The starting design is a 64-residue minibinder that lays its first two helices and nearby loops against a DUF2513 domain-containing protein from Bacillaceae.

Target sequence: MKLNYDCVRSILLELEENLTLNDGVTLYQLKDFETFKEYGYETSVYALTKLIEADFLNGSVSRADNKIDYIGVGSITWDGHQFLDNIRDNAVWSKTKDAVKSLSSVSLSILSNVGESITKKLIGLE

Starting binder: QEELNEDEAFDLIYNLAFFGLSAEEIAELMKQYASPEVLRRVLREFAEHFPDWPGYEELLRRLQ

Folding the sequences together gives this model.
């Protein structure tokens, strides 16, 4: 299953708006997210699992019998915030996707490092 | 850690160079995703297609 990069960005933006200091979100609440409506359940859950695996989200996933039984997301990590801050800018995001578009599979590590490099170049902080 | 094949490494180097990243910036990123041996082969091909790109030798040096 391929990672949908636009879904990753969308879910991060929506989590930023919905997470609070004291309250996370569960799969029950996530199903009502605009991201889940736009990209569908499987694509959105896959993006969430990868974001948790990459340590961009603090959260957990449990499975029972070949199905995801629970997802809880408590917060966006420091690395997750840095990634999101770079890619929220439409110019950075467009160039990041263009830079990696011919790659068959791209980890969030590549997306994050490419996005950071493009951000630094565009604002001249090299 | 993900490893890029030669075609993927070539394409990423090309796109980053096109966006104006320096040889130093490209080398630091590419070292994470391809071996020095793969990157040297890719850069030889890159120099054949883009002989006027000024970062070729600097990028090779940084991949040592």
């Amino acid at each position: 299953m391929k990672l949908n990069y636009d879904c990753v960005r969308s879910i991060l933006l929506e989590l930023e708006e919905n997470l609070t200091l004291n309250d996370g979100v569960t799969l029950y609440q996530l199903k009502d997210f605009e991201t889940f409506k736009e990209y569908g359940y499987e694509t959105s859950v896959y993006a969430l699992t990868k974001l948790i695996e990459a340590d961009f989200l603090n959260g957990s996933v449990s499975r029972a019998d070949n199905k995801i039984d629970y997802i809880g997301v408590g917060s966006i990590t420091w690395d997750g915030h840095q990634f999101l801050d770079n890619i929220r800018d439409n110019a950075v995001w467009s160039k990041t996707k263009d830079a990696v578009k011919s790659l068959s599979s791209v980890s969030l590590s590549i997306l994050s490092n490419v996005g950071e490099s493009i951000t630094k170049k565009l604002i001249g902080l090299e | 850690q993900e490893e890029l094949n030669e075609d993927e490494a070539f394409d990423l180097i090309y796109n980053l160079a096109f966006f104006g990243l320096s040889a130093e910036e490209i080398a630091e990123l590419m070292k994470q995703y391809a071996s020095p041996e793969v990157l040297r082969r890719v850069l030889r091909e890159f120099a054949e297609h883009f002989p006027d790109w000024p970062g070729y030798e600097e990028l090779l040096r940084r991949l040592q």

Every structure and every gain or loss of binding here is computed, not measured.

On the binder's first helix, E8 and D11 meet the target loop spanning S102 to S104, while L12, N15 and F19 gather around target A99. On the second helix, L29, Q32 and Y33 face the target helix carrying I110, N113 and V114. From the binder's loops, E2 reaches target S107 and L21 rests on target K121. Each step modifies the best design so far, the incumbent.

## Step 1: Y33F

The Y33F change is predicted to be neutral for binding. The tyrosine sits against target I110 and hydrogen-bonds with S109, N113 and the I110 backbone. Phenylalanine gives up those bonds but lies against I110 and N113. Elsewhere, binder Q32 loses its bond to N113, and binder E25 gains a salt bridge to target K121. The ring may matter more than its hydroxyl, but with nothing gained, Y33 stays.

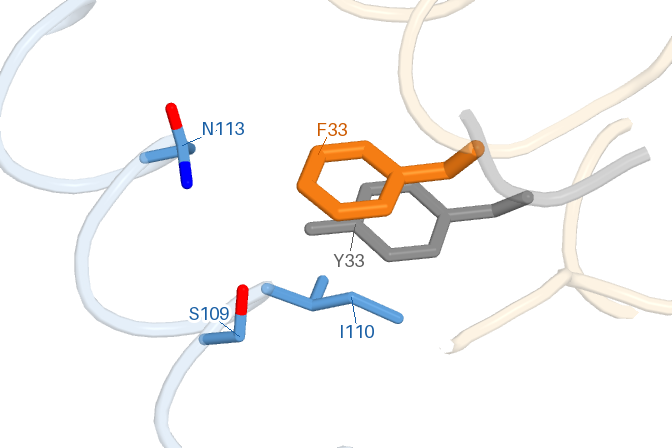
Y33F, with the old side chain in gray, the new one in orange, and target S109, I110 and N113 in blue. Here and below, any dashes link polar atoms that lie close in one sampled model; only those that persist from model to model count as bonds in the text.

## Step 2: L16K

Once L16K is made, the predicted interaction with the target is badly undermined. This first-helix leucine only grazes target V114, yet the lysine variant cannot be placed reliably on the target. A likely reason is the cost of putting a charge in greasy surroundings.

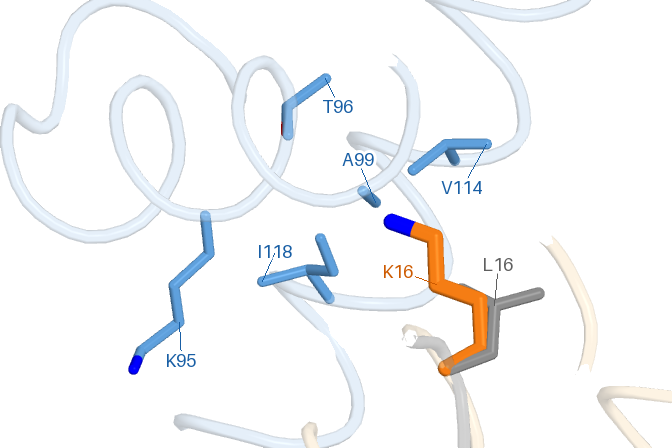
L16K overlaid on the earlier design's pose, near target A99, V114 and I118.

## Step 3: E8K

With E8K, the binder is expected to hold the target less strongly. The glutamate leans on target L103 and hydrogen-bonds to both the backbone and side chain of S104. Lysine cannot accept hydrogen bonds, which may explain the loss, though its own position is uncertain.

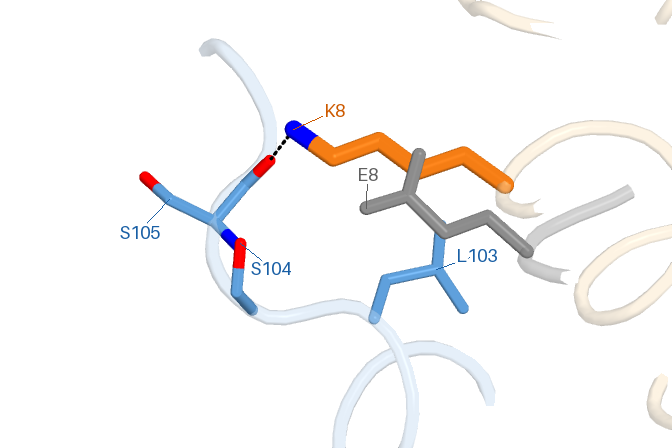
E8K beside target L103, S104 and S105.

## Step 4: L16I

The L16I change hurts predicted binding. Leucine's light touch on target V114 gives way to a complex too uncertain to read. Isoleucine is just as greasy but branches closer to the backbone, so shape or helix stability may matter here.

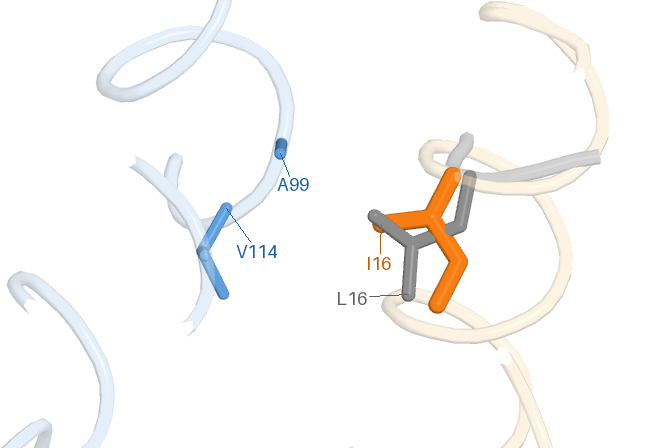
L16I with target A99 and V114.

## Step 5: L16A

Once L16A is made, the modelled interaction is much weaker. Alanine removes most of the side chain that brushed target V114, and no dependable arrangement emerges. Taken with lysine and isoleucine, this suggests that leucine's particular shape supports the binding face more than its slight target contact implies.

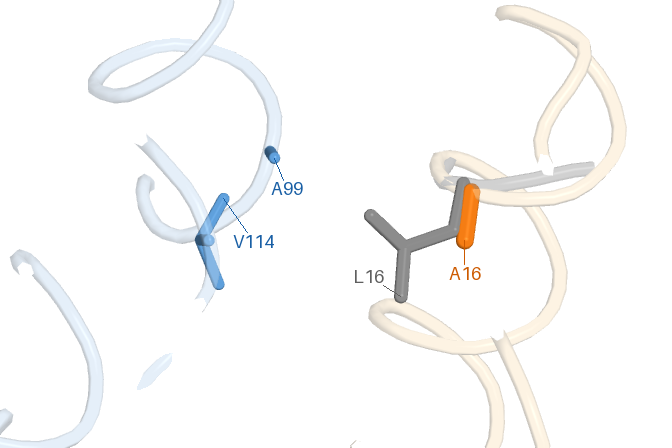
L16A overlaid on the earlier design's pose, with target A99 and V114.

## Step 6: L29Y

Given L29Y, the design is predicted to bind far less strongly. The second-helix leucine nestles against target N113 and V114, whereas the tyrosine variant finds no convincing fit. A larger, rigid ring probably crowds the place where the helices meet.

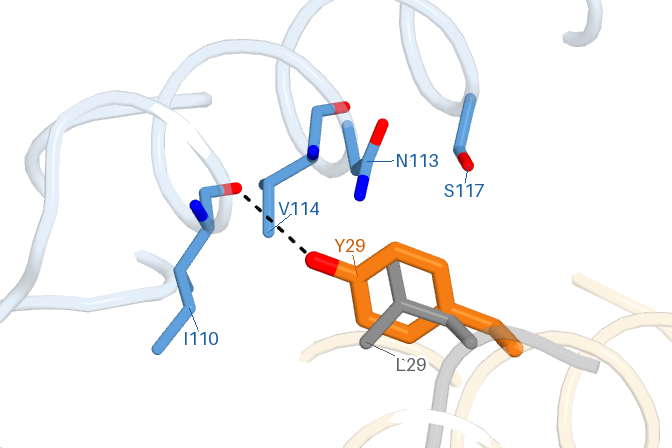
L29Y facing target I110, N113, V114 and S117.

## Step 7: E25L

The E25L change helps predicted binding. On the incumbent's second helix, the glutamate has no lasting contact with the target. Leucine settles against target K120 and E126, plausibly using the hydrocarbon stretches that even charged side chains offer. The gain comes despite binder E2 leaving target I110 and binder G20 losing its backbone bond to target K121. E25L joins the incumbent.

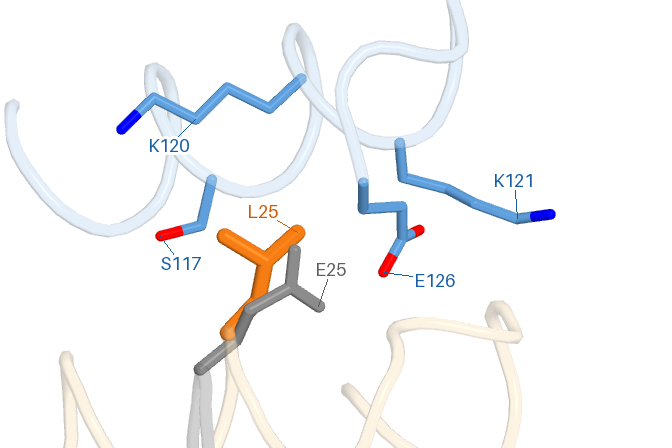
E25L among target S117, K120, K121 and E126.

## Step 8: Y33H

With Y33H in place, the computed interaction is severely undermined. Tyrosine covers target I110 and bonds to S109 and N113, but the histidine variant has no reliable placement. Since phenylalanine is tolerated, histidine's ring may be too small or too polar.

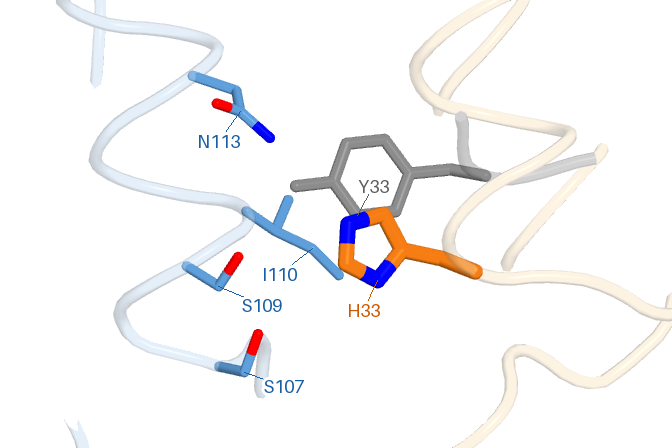
Y33H near target S107, S109, I110 and N113.

## Step 9: N15G

If the binder takes N15G, it is expected to bind much less strongly. The asparagine touches target A99 and hydrogen-bonds to its backbone, while glycine makes no stable contact. The bonds from binder E8 to target S104 and binder D11 to target S102 vanish too, suggesting that flexible glycine loosens this stretch of helix in the current design.

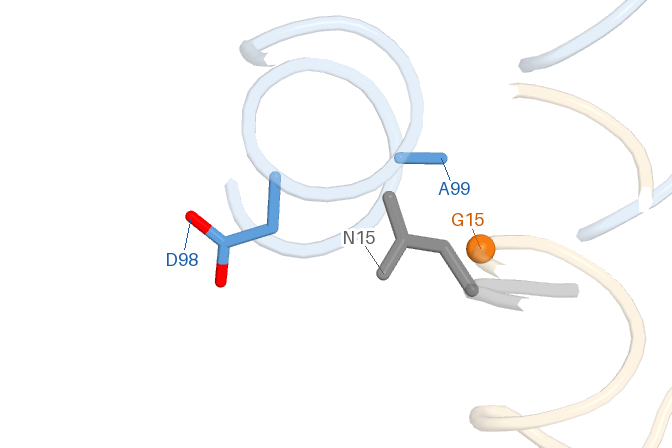
N15G opposite target D98 and A99.

## Step 10: Y33A

The Y33A change sharply hurts predicted binding. It removes both the ring over target I110 and the hydrogen-bonding hydroxyl, leaving the binder's position unresolved. All three replacements here point to a need for a large, mostly nonpolar ring.

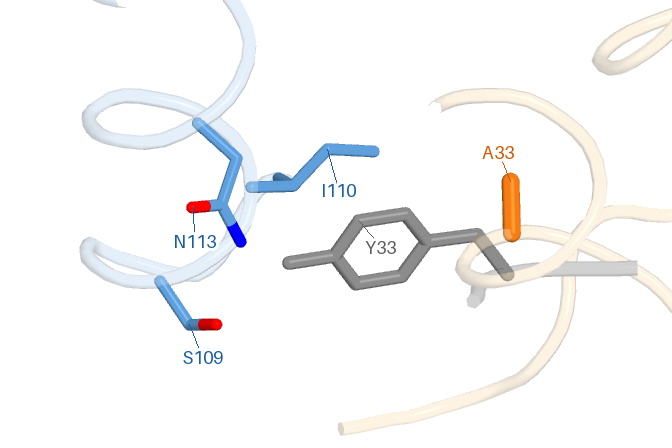
Y33A overlaid on the earlier design's pose, with target S109, I110 and N113.

## Step 11: E8F

Once E8F is made, the modelled interaction is greatly weakened. Glutamate contacts target L103 and S104, while the variant yields no trustworthy complex. Phenylalanine might seem a good partner for L103, but its bulk and lack of polar groups probably suit this serine-rich loop poorly.

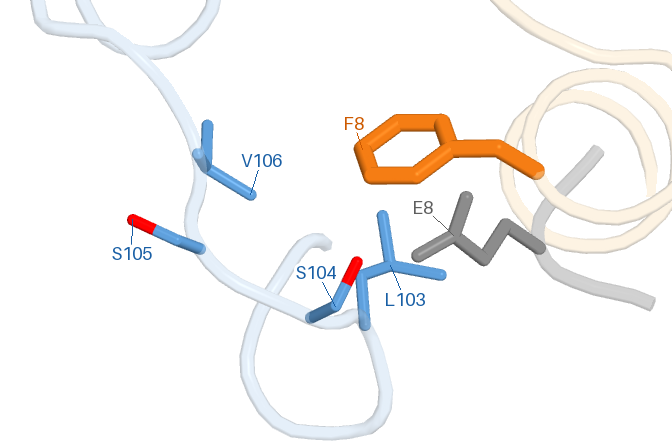
E8F beside target L103, S104, S105 and V106.

## Step 12: F19Q

With F19Q, the design is predicted to bind more strongly. The first-helix phenylalanine rests on target K95 and A99. Glutamine keeps the K95 contact and adds a hydrogen bond to its backbone, which may account for the gain. Binder E2 also returns to target I110, although binder E8 and D11 lose their respective bonds to the target's S104 backbone and S102. F19Q is carried forward with E25L.

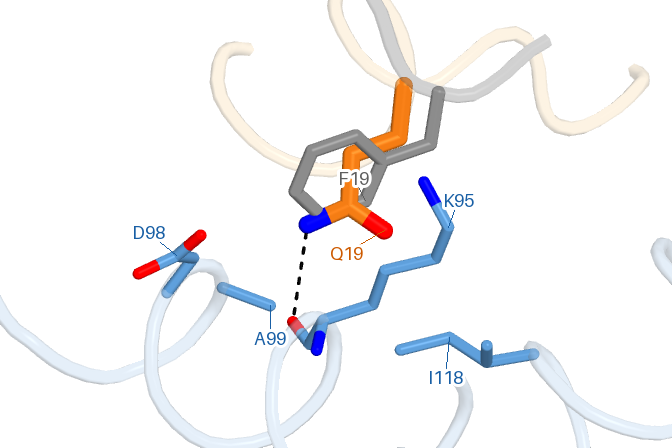
F19Q with target K95, D98, A99 and I118.

## Step 13: E8L

The E8L change is predicted to hurt binding. Both side chains lie against target L103, so the contacts do not explain the drop. With lysine and phenylalanine also faring poorly, the acidic group itself may be useful here.

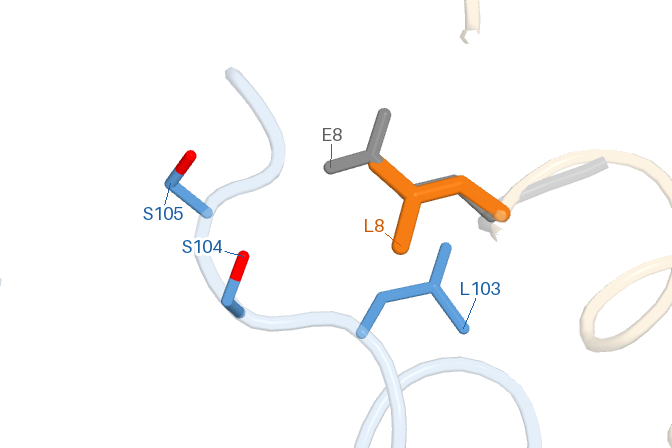
E8L next to target L103, S104 and S105.

## Step 14: E2Q

After E2Q, the computed interaction remains about as strong as the incumbent's. In this binder loop, either residue touches target I110 and bonds to the backbone and side chain of S107. Glutamine adds a bond to the target's S105 backbone without a clear benefit. The charge seems dispensable, but E2 stays.

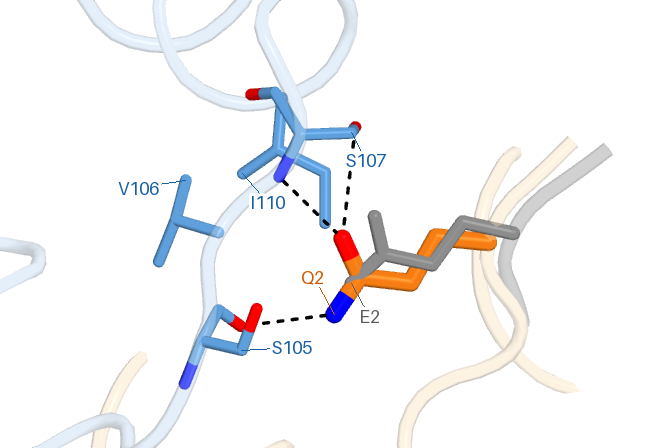
E2Q alongside target S105, V106, S107 and I110.

## Step 15: E24R

If the binder takes E24R, it is expected to bind more strongly. The second-helix glutamate scarcely reaches target E126, whereas arginine lies against it and hydrogen-bonds to the backbone of target L125. Longer reach and the removal of a like-charge pairing could both contribute. E24R joins the incumbent.

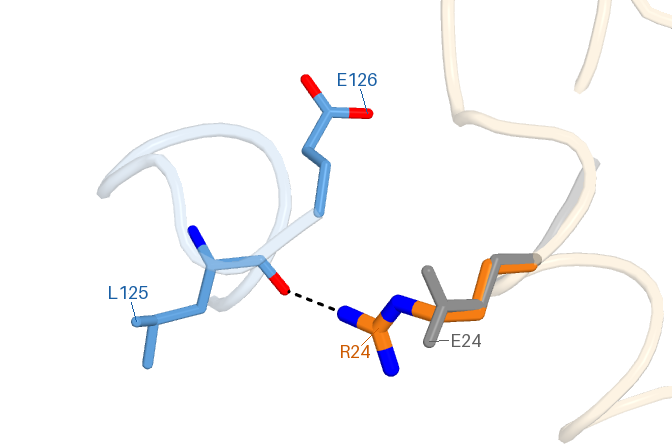
E24R by target L125 and E126.

## Step 16: N15G

On this incumbent, the N15G change is roughly neutral for predicted binding. Asparagine bonds to target S102 and the A99 backbone, while glycine only skims A99. Binder D11, L16 and Q19 pick up contacts with target L103, V114 and A99, respectively. Meanwhile binder L12 leaves A99, and binder E8 and Q19 lose their bonds to target S104 and K95.

The same change is very costly in step 9, before F19Q and E24R. The revised interface may be better able to compensate, though neither change can be singled out. N15 stays.

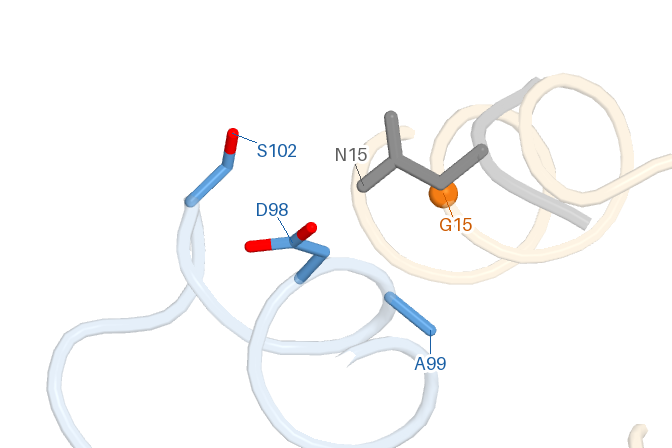
N15G with target D98, A99 and S102.

## Step 17: D11I

Once D11I is made, the predicted interaction is essentially preserved. The first-helix aspartate rests against target S102, and isoleucine meets neighbouring L103 instead. One contact apparently substitutes for the other, and the incumbent keeps D11.

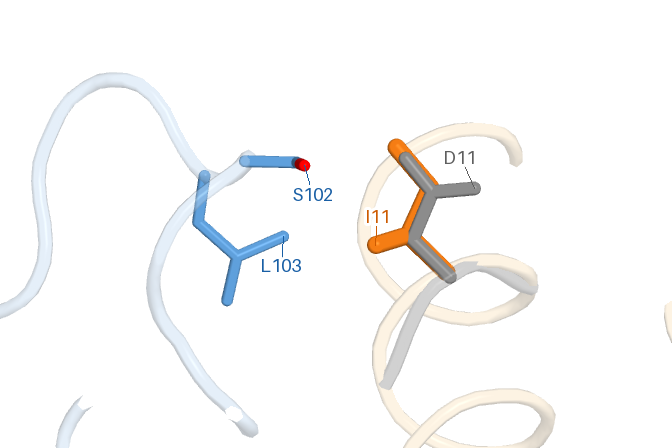
D11I near target S102 and L103.

## What the target wants

The best design is F19Q/E24R/E25L, with a confidently modelled interface and far better predicted binding than the start.

Final binder: QEELNEDEAFDLIYNLAFQGLSARLIAELMKQYASPEVLRRVLREFAEHFPDWPGYEELLRRLQ

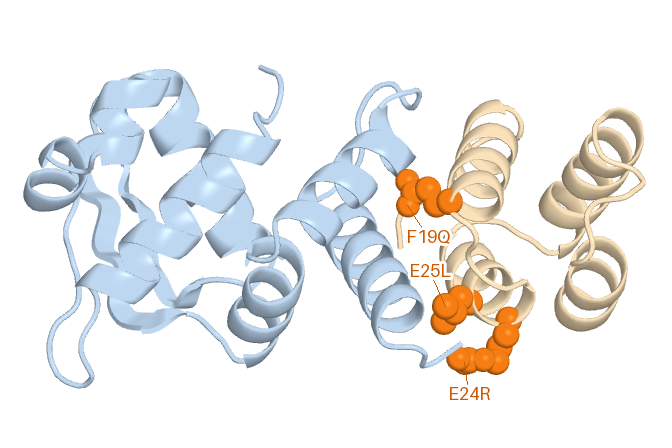
The final complex, with the target in pale blue, the binder in pale orange and the F19Q/E24R/E25L side chains as orange spheres.

The predictions favor a closely fitted, nonpolar centre against target I110, V114 and I118. On the binder, that means leucine at 16 and 29, and tyrosine or phenylalanine at 33. Leucine at 25 extends the packing to target K120, K121 and E126.

Around that centre, they favor polar side chains with a partner in reach: binder E8 at the target's L103 and S104, Q19 at the target's K95 backbone, and R24 at the target's L125 and E126. Asparagine is the safer choice at binder position 15, where the cost of glycine depends on the rest of the design. Positions 2 and 11 each tolerate the one alternative tried.

They argue against lysine, isoleucine or alanine at 16, a bulky ring at 29, a small or more polar residue at 33, and a basic or greasy one at 8.